# Designing a minibinder against a DUF5634 family protein

The target is a DUF5634 family protein from Bacillaceae.

Target sequence: MEYGTREEIMNTLQQSFHSLMDTYKLEDIGLFEEQGPNGEYYIGYTINQNGGTYMLHQTYKTNHEGQFGLINKEWTIETDEPNFDDKKGYGSIEEAFQQLH

Starting binder: MTVRETVRTAVIFSPGSDRVRVDLHVRRTVDGVTTELRITQLVPVEDPESLRDDEFRLRLILRLFEQADELYEELRR

This is the structural model for those sequences.
Amino acid sequence: MEYGTREEIMNTLQQSFHSLMDTYKLEDIGLFEEQGPNGEYYIGYTINQNGGTYMLHQTYKTNHEGQFGLINKEWTIETDEPNFDDKKGYGSIEEAFQQLH
Amino acid sequence: MTVRETVRTAVIFSPGSDRVRVDLHVRRTVDGVTTELRITQLVPVEDPESLRDDEFRLRLILRLFEQADELYEELRR
Repeated sequence: MEYGTREEIMNTLQQSFHSLMDTYKLEDIGLFEEQGPNGEYYIGYTINQNGGTYMLHQTYKTNHEGQFGLINKEWTIETDEPNFDDKKGYGSIEEAFQQLH
Repeated sequence: MTVRETVRTAVIFSPGSDRVRVDLHVRRTVDGVTTELRITQLVPVEDPESLRDDEFRLRLILRLFEQADELYEELRR
């Protein structure tokens, strides 16, 4: 399991902002964070496109030193729409973005 | 007594804007009763390079948590 600080993870995600916005024609892009159960964290992107808001994230876990490590490489797509189930199991951020188009 | 809480935050960038959007969404369920709180702020940013600093981004988020605490205190009155 590869670990990094919160700052390293957030800055790495932010470095891709221009590429992602250009490639997928995003209106806005942001850093998303949610604390999950059992010391898990959901970290990734929040985006706005075609009037919709989507959250694309991976799951991290902290070690004893407070560093974050991916529990797996899968991406999840969330939305705020009622009765919309999360879409899980994407092997890359590109796969997740392609589902939105 | 069962308490469940979901807290989501986002720091959102718009090209060409001198403002950053900061969102907080808290959903809390106590004994089957759900309360939602959503706060959005547009914060002017004097130096866009500050947005690359994790501590700066966290300070923006903490401001929203302070407002959420104030709102929850008002609901108890």

Every structure and binding effect described here is a computational prediction, not a measurement.

## Helix 2 and the binder's N-terminus

Judged against the starting design, R57→F greatly improves predicted binding. In the binder's helix 2, R57 hydrogen-bonds to target N11 and Q14 and touches L31. Phenylalanine instead lies against target Q14 and F17, a surface that plausibly suits an aromatic ring. Elsewhere, binder R8 and A10 gain contacts with target M55 and F32, while binder D54 loses its salt bridge to target R6. This design becomes the running best.

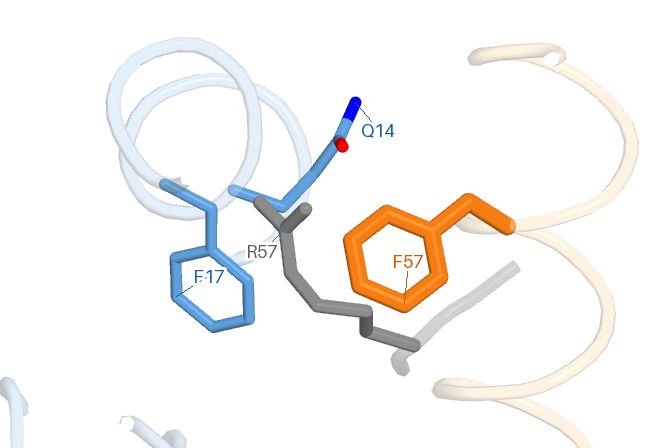
R57→F beside target Q14 and F17, with the old side chain gray, the new one orange and target residues blue. Only one of the repeated predictions is pictured each time, with dashes for its possible hydrogen bonds; the text goes by what most predictions agree on, which may be fewer bonds.

R4→E with F57→R probably makes a much worse binder. Binder position 4 has no steady target contact either way. The restored arginine trades target F17 for its old partners, and the contacts with target M55 and F32 disappear, so the reversion is the likelier cause.

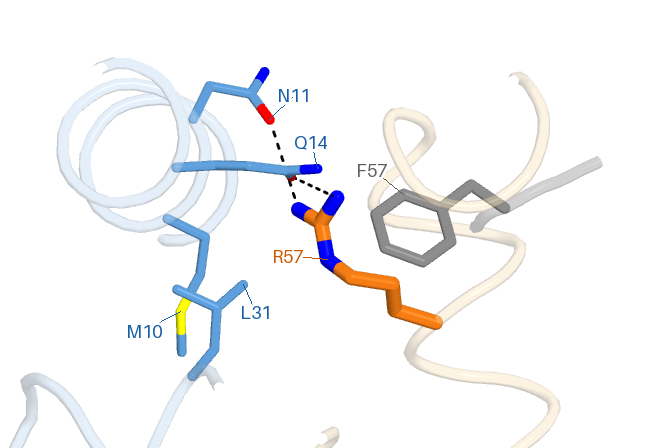
F57→R with target M10, N11, Q14 and L31.

With T2→S, predicted binding is essentially unaffected. Neither small hydroxyl side chain engages the target from this binder loop, and T2 stays.

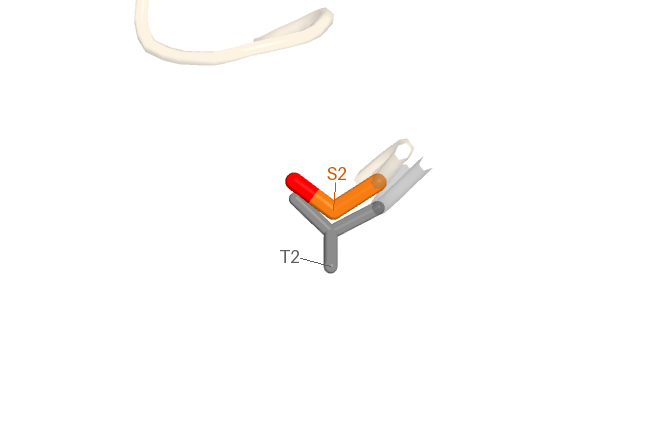
T2→S, with no target residue near enough to draw.

R4→E alone is predicted to match the running best and is not kept. This strand 1 position, free of steady contacts, tolerates a charge reversal, which supports blaming the earlier loss on F57→R.

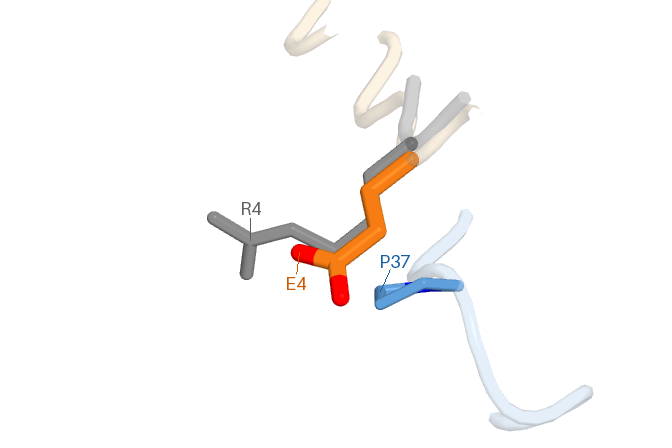
R4→E with target P37.

## Strand 1 and the neighbouring helix face

Applied together, S14→R and F57→W yield a looser predicted binder. Binder S14 only grazes target E27 and D28, whereas arginine forms a salt bridge to D28. Tryptophan keeps target F17, but both it and binder I61 lose target Q14. The larger ring may fit poorly, though neither mutation is tested alone.

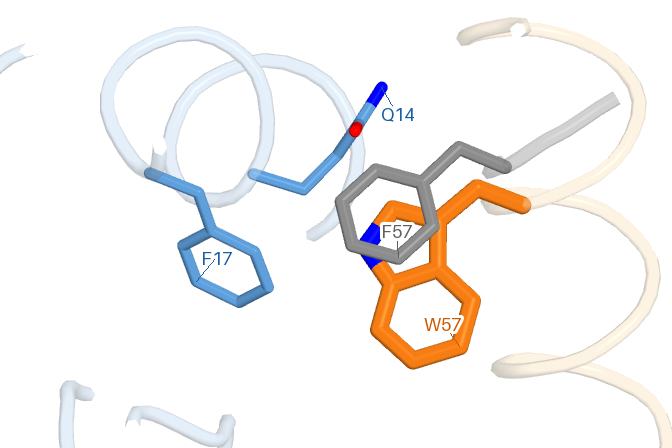
F57→W with target Q14 and F17.

F13→E is a large predicted regression from the running best. Binder F13 rests against target F17 while its backbone hydrogen-bonds to that of target I29. With glutamate, the binder cannot be placed reliably, so its new contacts are unknown. Putting a charge on this hydrophobic patch is probably costly.

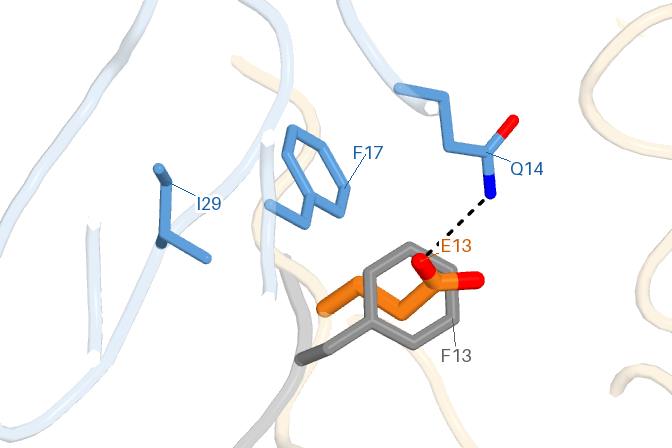
F13→E with target Q14, F17 and I29.

Judged against the running best, T9→K with F57→R improves predicted binding. Lysine keeps threonine's backbone hydrogen bond to target E33 and adds a salt bridge to it, despite the like charge of target R6 nearby. Binder R57 now retains the contact with target F17 and hydrogen-bonds to target Q14, including its backbone. Binder D54 and L58 also engage that glutamine.

This design becomes the running best. It differs from the start only by T9→K, so the lysine accounts for the gain over the start, perhaps by seating helix 2 differently. K9 alongside F57 is untested.

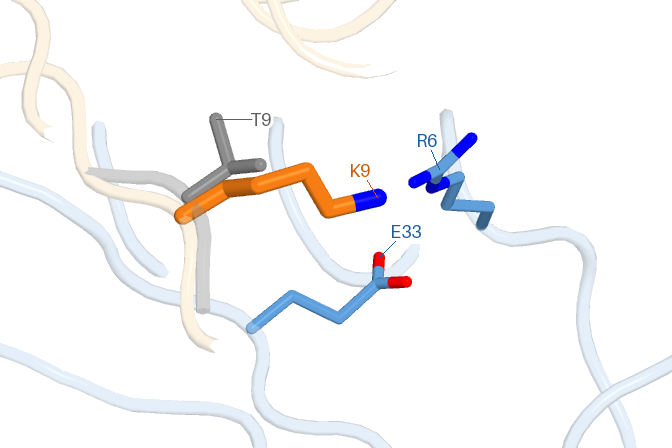
T9→K with target R6 and E33.

V7→Q with V11→L probably makes a worse binder. These strand 1 positions keep their backbone hydrogen bonds to target Q35 and L31, but binder I12 loses target G30 and binder L58 loses target Q14. Branched valines favor strand geometry and may support the pairing better, although the two effects cannot be separated.

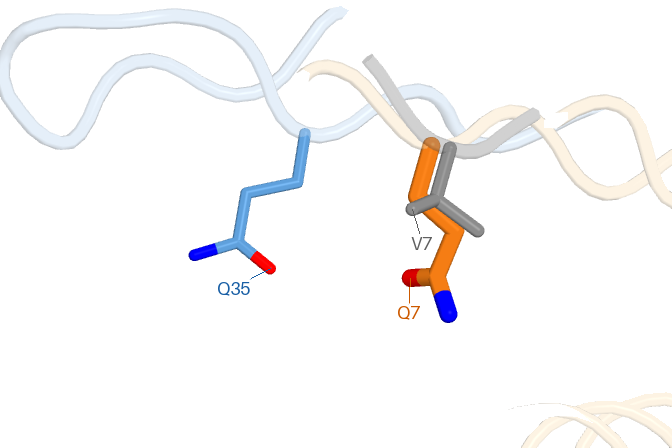
V7→Q with target Q35.

With S14→T and I61→L, predicted binding hardly changes, and neither is kept. Threonine still just brushes target E27 and D28, and leucine covers target Q14 and L31 as isoleucine does. Binder K9 loses its salt bridge to target E33 without evident cost, so that bridge may not fully explain the lysine's benefit.

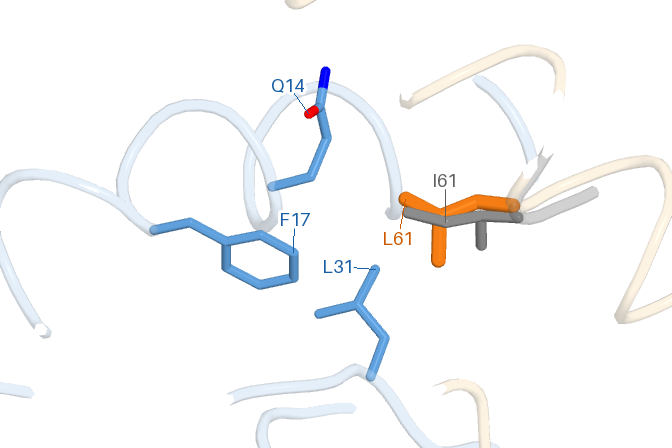
I61→L with target Q14, F17 and L31.

Against the running best, L58→Q is predicted to be far worse. Leucine in helix 2 nestles against target M10, N11 and Q14, whereas glutamine touches target R6 instead. The binder moves, and strand 1 loses its contacts with target F32 and M55 and its salt bridge to target E33. A nonpolar side chain here seems to hold the helix in place.

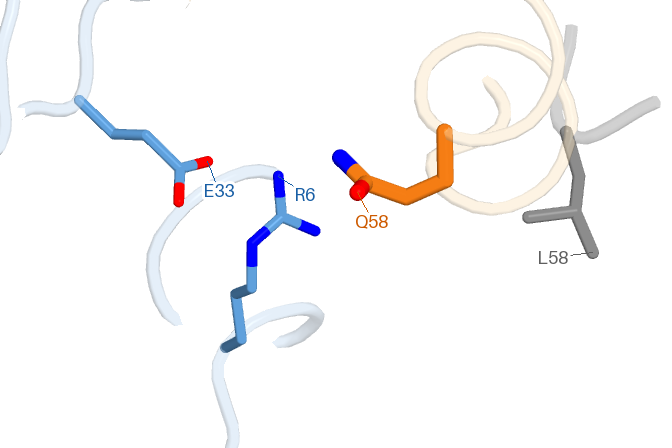
L58→Q with target R6 and E33.

## Across the binder's sheet

Applied to the binder's strand 2, R27→F yields a predicted equivalent of the running best and is not kept. Neither side chain holds a steady target contact, so the ring apparently has nothing to cover. Binder R8 loses target M55 with no clear penalty.

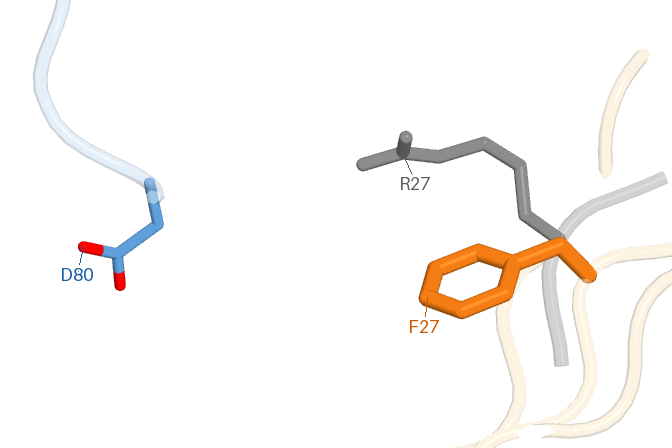
R27→F with target D80.

V7→Q with K9→T is a predicted step back. The backbone bonds to target Q35 and E33 survive, but threonine cannot form the salt bridge to E33, and contacts with target M55 and G30 lapse. This fits a benefit from lysine, though V7→Q also appears in an earlier losing pair and may contribute.

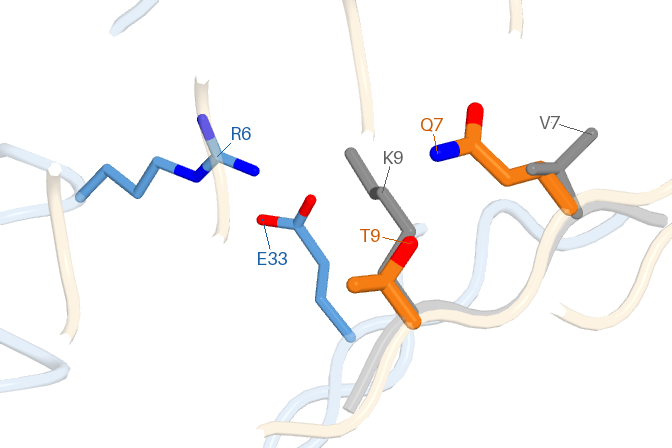
K9→T and V7→Q with target R6 and E33.

## The aromatic contacts and their surroundings

Judged against the running best, F13→M with R57→M diminishes predicted binding. Binder M13 keeps the backbone bond to target I29 but loses target F17. Binder M57 touches target Q14 and F17 without arginine's hydrogen bonds. Either loss could matter, and a new contact between binder I61 and target F17 does not make up the difference.

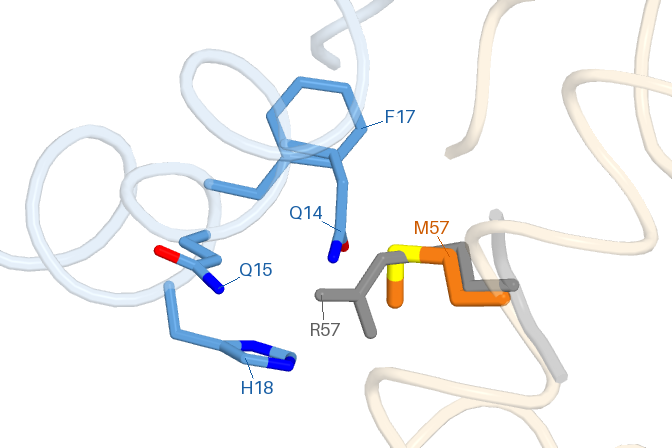
R57→M with target Q14, Q15, F17 and H18.

F65→G probably makes a worse binder. From helix 2, the ring spans target M10, L31 and F32, while glycine makes no steady contact. The mutation likely leaves this hydrophobic patch uncovered and may also loosen the helix.

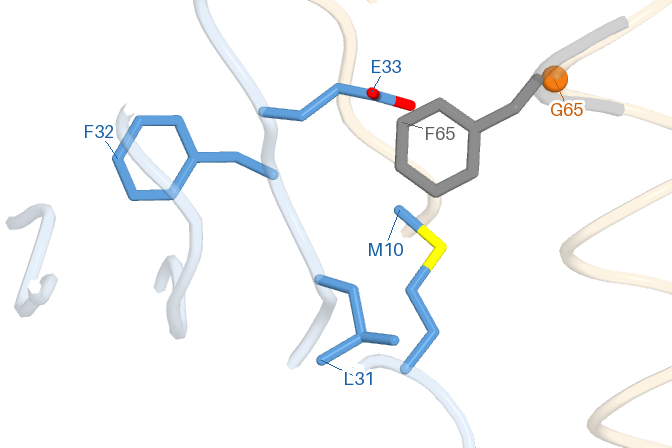
F65→G with target M10, L31, F32 and E33.

With A10→M and S14→K, predicted binding stays about level, and neither is carried forward. Methionine keeps alanine's contact with target F32 and reaches target T46, while lysine lies more fully against target D28 than serine does. Binder I12 loses target G30, which may offset these additions.

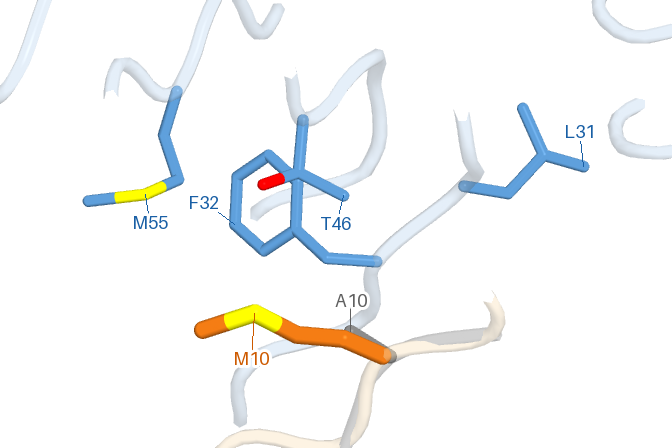
A10→M with target L31, F32, T46 and M55.

Compared with the running best, F65→Y is predicted to be far worse. Tyrosine adds only a hydroxyl, yet loses target M10, L31 and F32. The binder repositions, breaking the backbone bond from its V7 to target Q35 and the salt bridge from its R8 to target D80. The site may lack room or a polar partner for the hydroxyl, which would explain why adding it costs more than removing the ring.

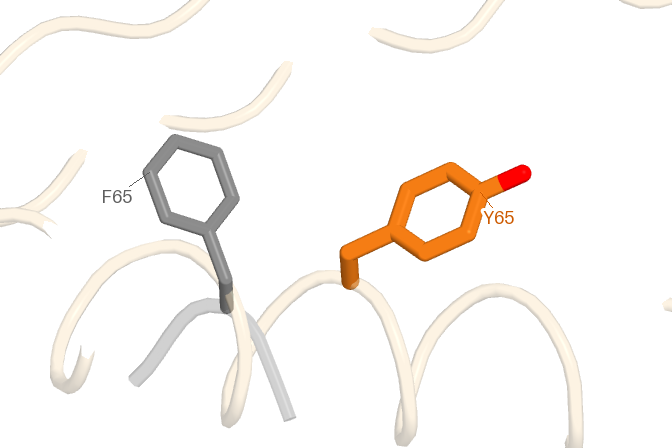
F65→Y, with no target residue near enough to draw.

## Near target D28 and D80

Applied to strand 1, I12→V yields a binder predicted to match the running best, so I12 stays. The shorter branched side chain keeps target D28 and G30 and gives up target T46, a contact that appears dispensable.

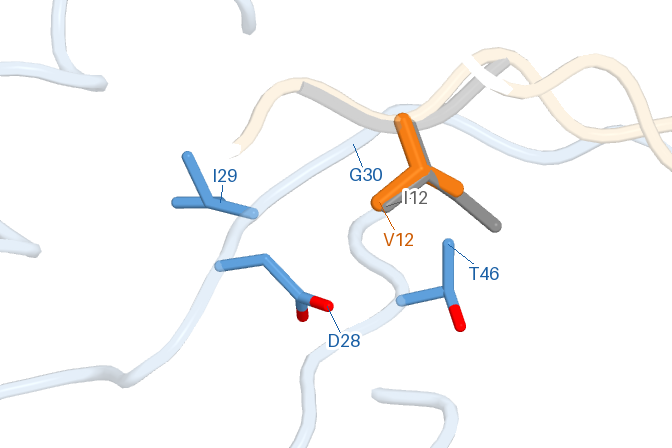
I12→V with target D28, I29, G30 and T46.

R38→S brings no appreciable predicted change and is not kept. It removes a salt bridge from the binder's strand 3 to target D80. Binder R8 also pairs with that aspartate, which may make R38 redundant.

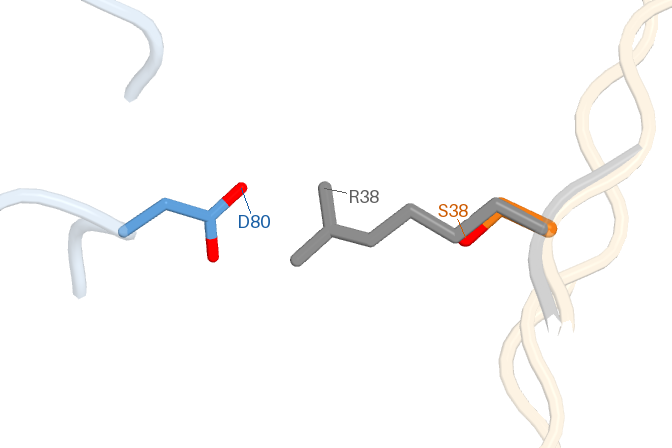
R38→S with target D80.

## The whole interface

The best design overall is the starting binder with T9→K alone, and it is predicted to bind far better than the start.

Final binder: MTVRETVRKAVIFSPGSDRVRVDLHVRRTVDGVTTELRITQLVPVEDPESLRDDEFRLRLILRLFEQADELYEELRR

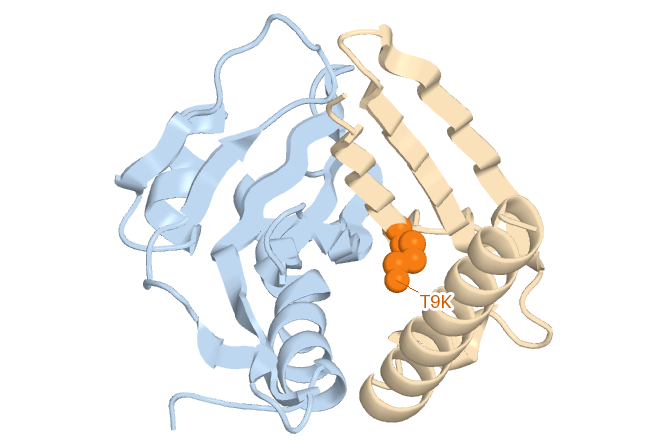
The final complex, with the target pale blue, the binder pale orange and the side chain from T9→K as orange spheres.

The predictions favor a binder strand that pairs with the target's sheet, with binder V7, K9, V11 and F13 bonding through their backbones to target Q35, E33, L31 and I29. Along this strand they prefer lysine to threonine at position 9, opposite target E33, and phenylalanine at 13, against target F17. Binder R8 forms salt bridges to target E34, E78 and D80, though it is never varied.

On helix 2, they favor leucine at 58 and phenylalanine at 65, covering the nonpolar surface around target M10. Binder position 57 does best when it reaches both Q14 and F17 of the target, as phenylalanine does alongside binder T9 and arginine does alongside K9.

The changes to avoid are a negative charge at binder position 13, a polar amide at 58, and either a hydroxyl or a missing ring at 65. Replacing the valines at 7 and 11 also looks unfavorable, although that evidence comes from paired mutations. The mutations tried at binder positions 2, 4, 12, 27 and 38 leave predicted binding about where it is.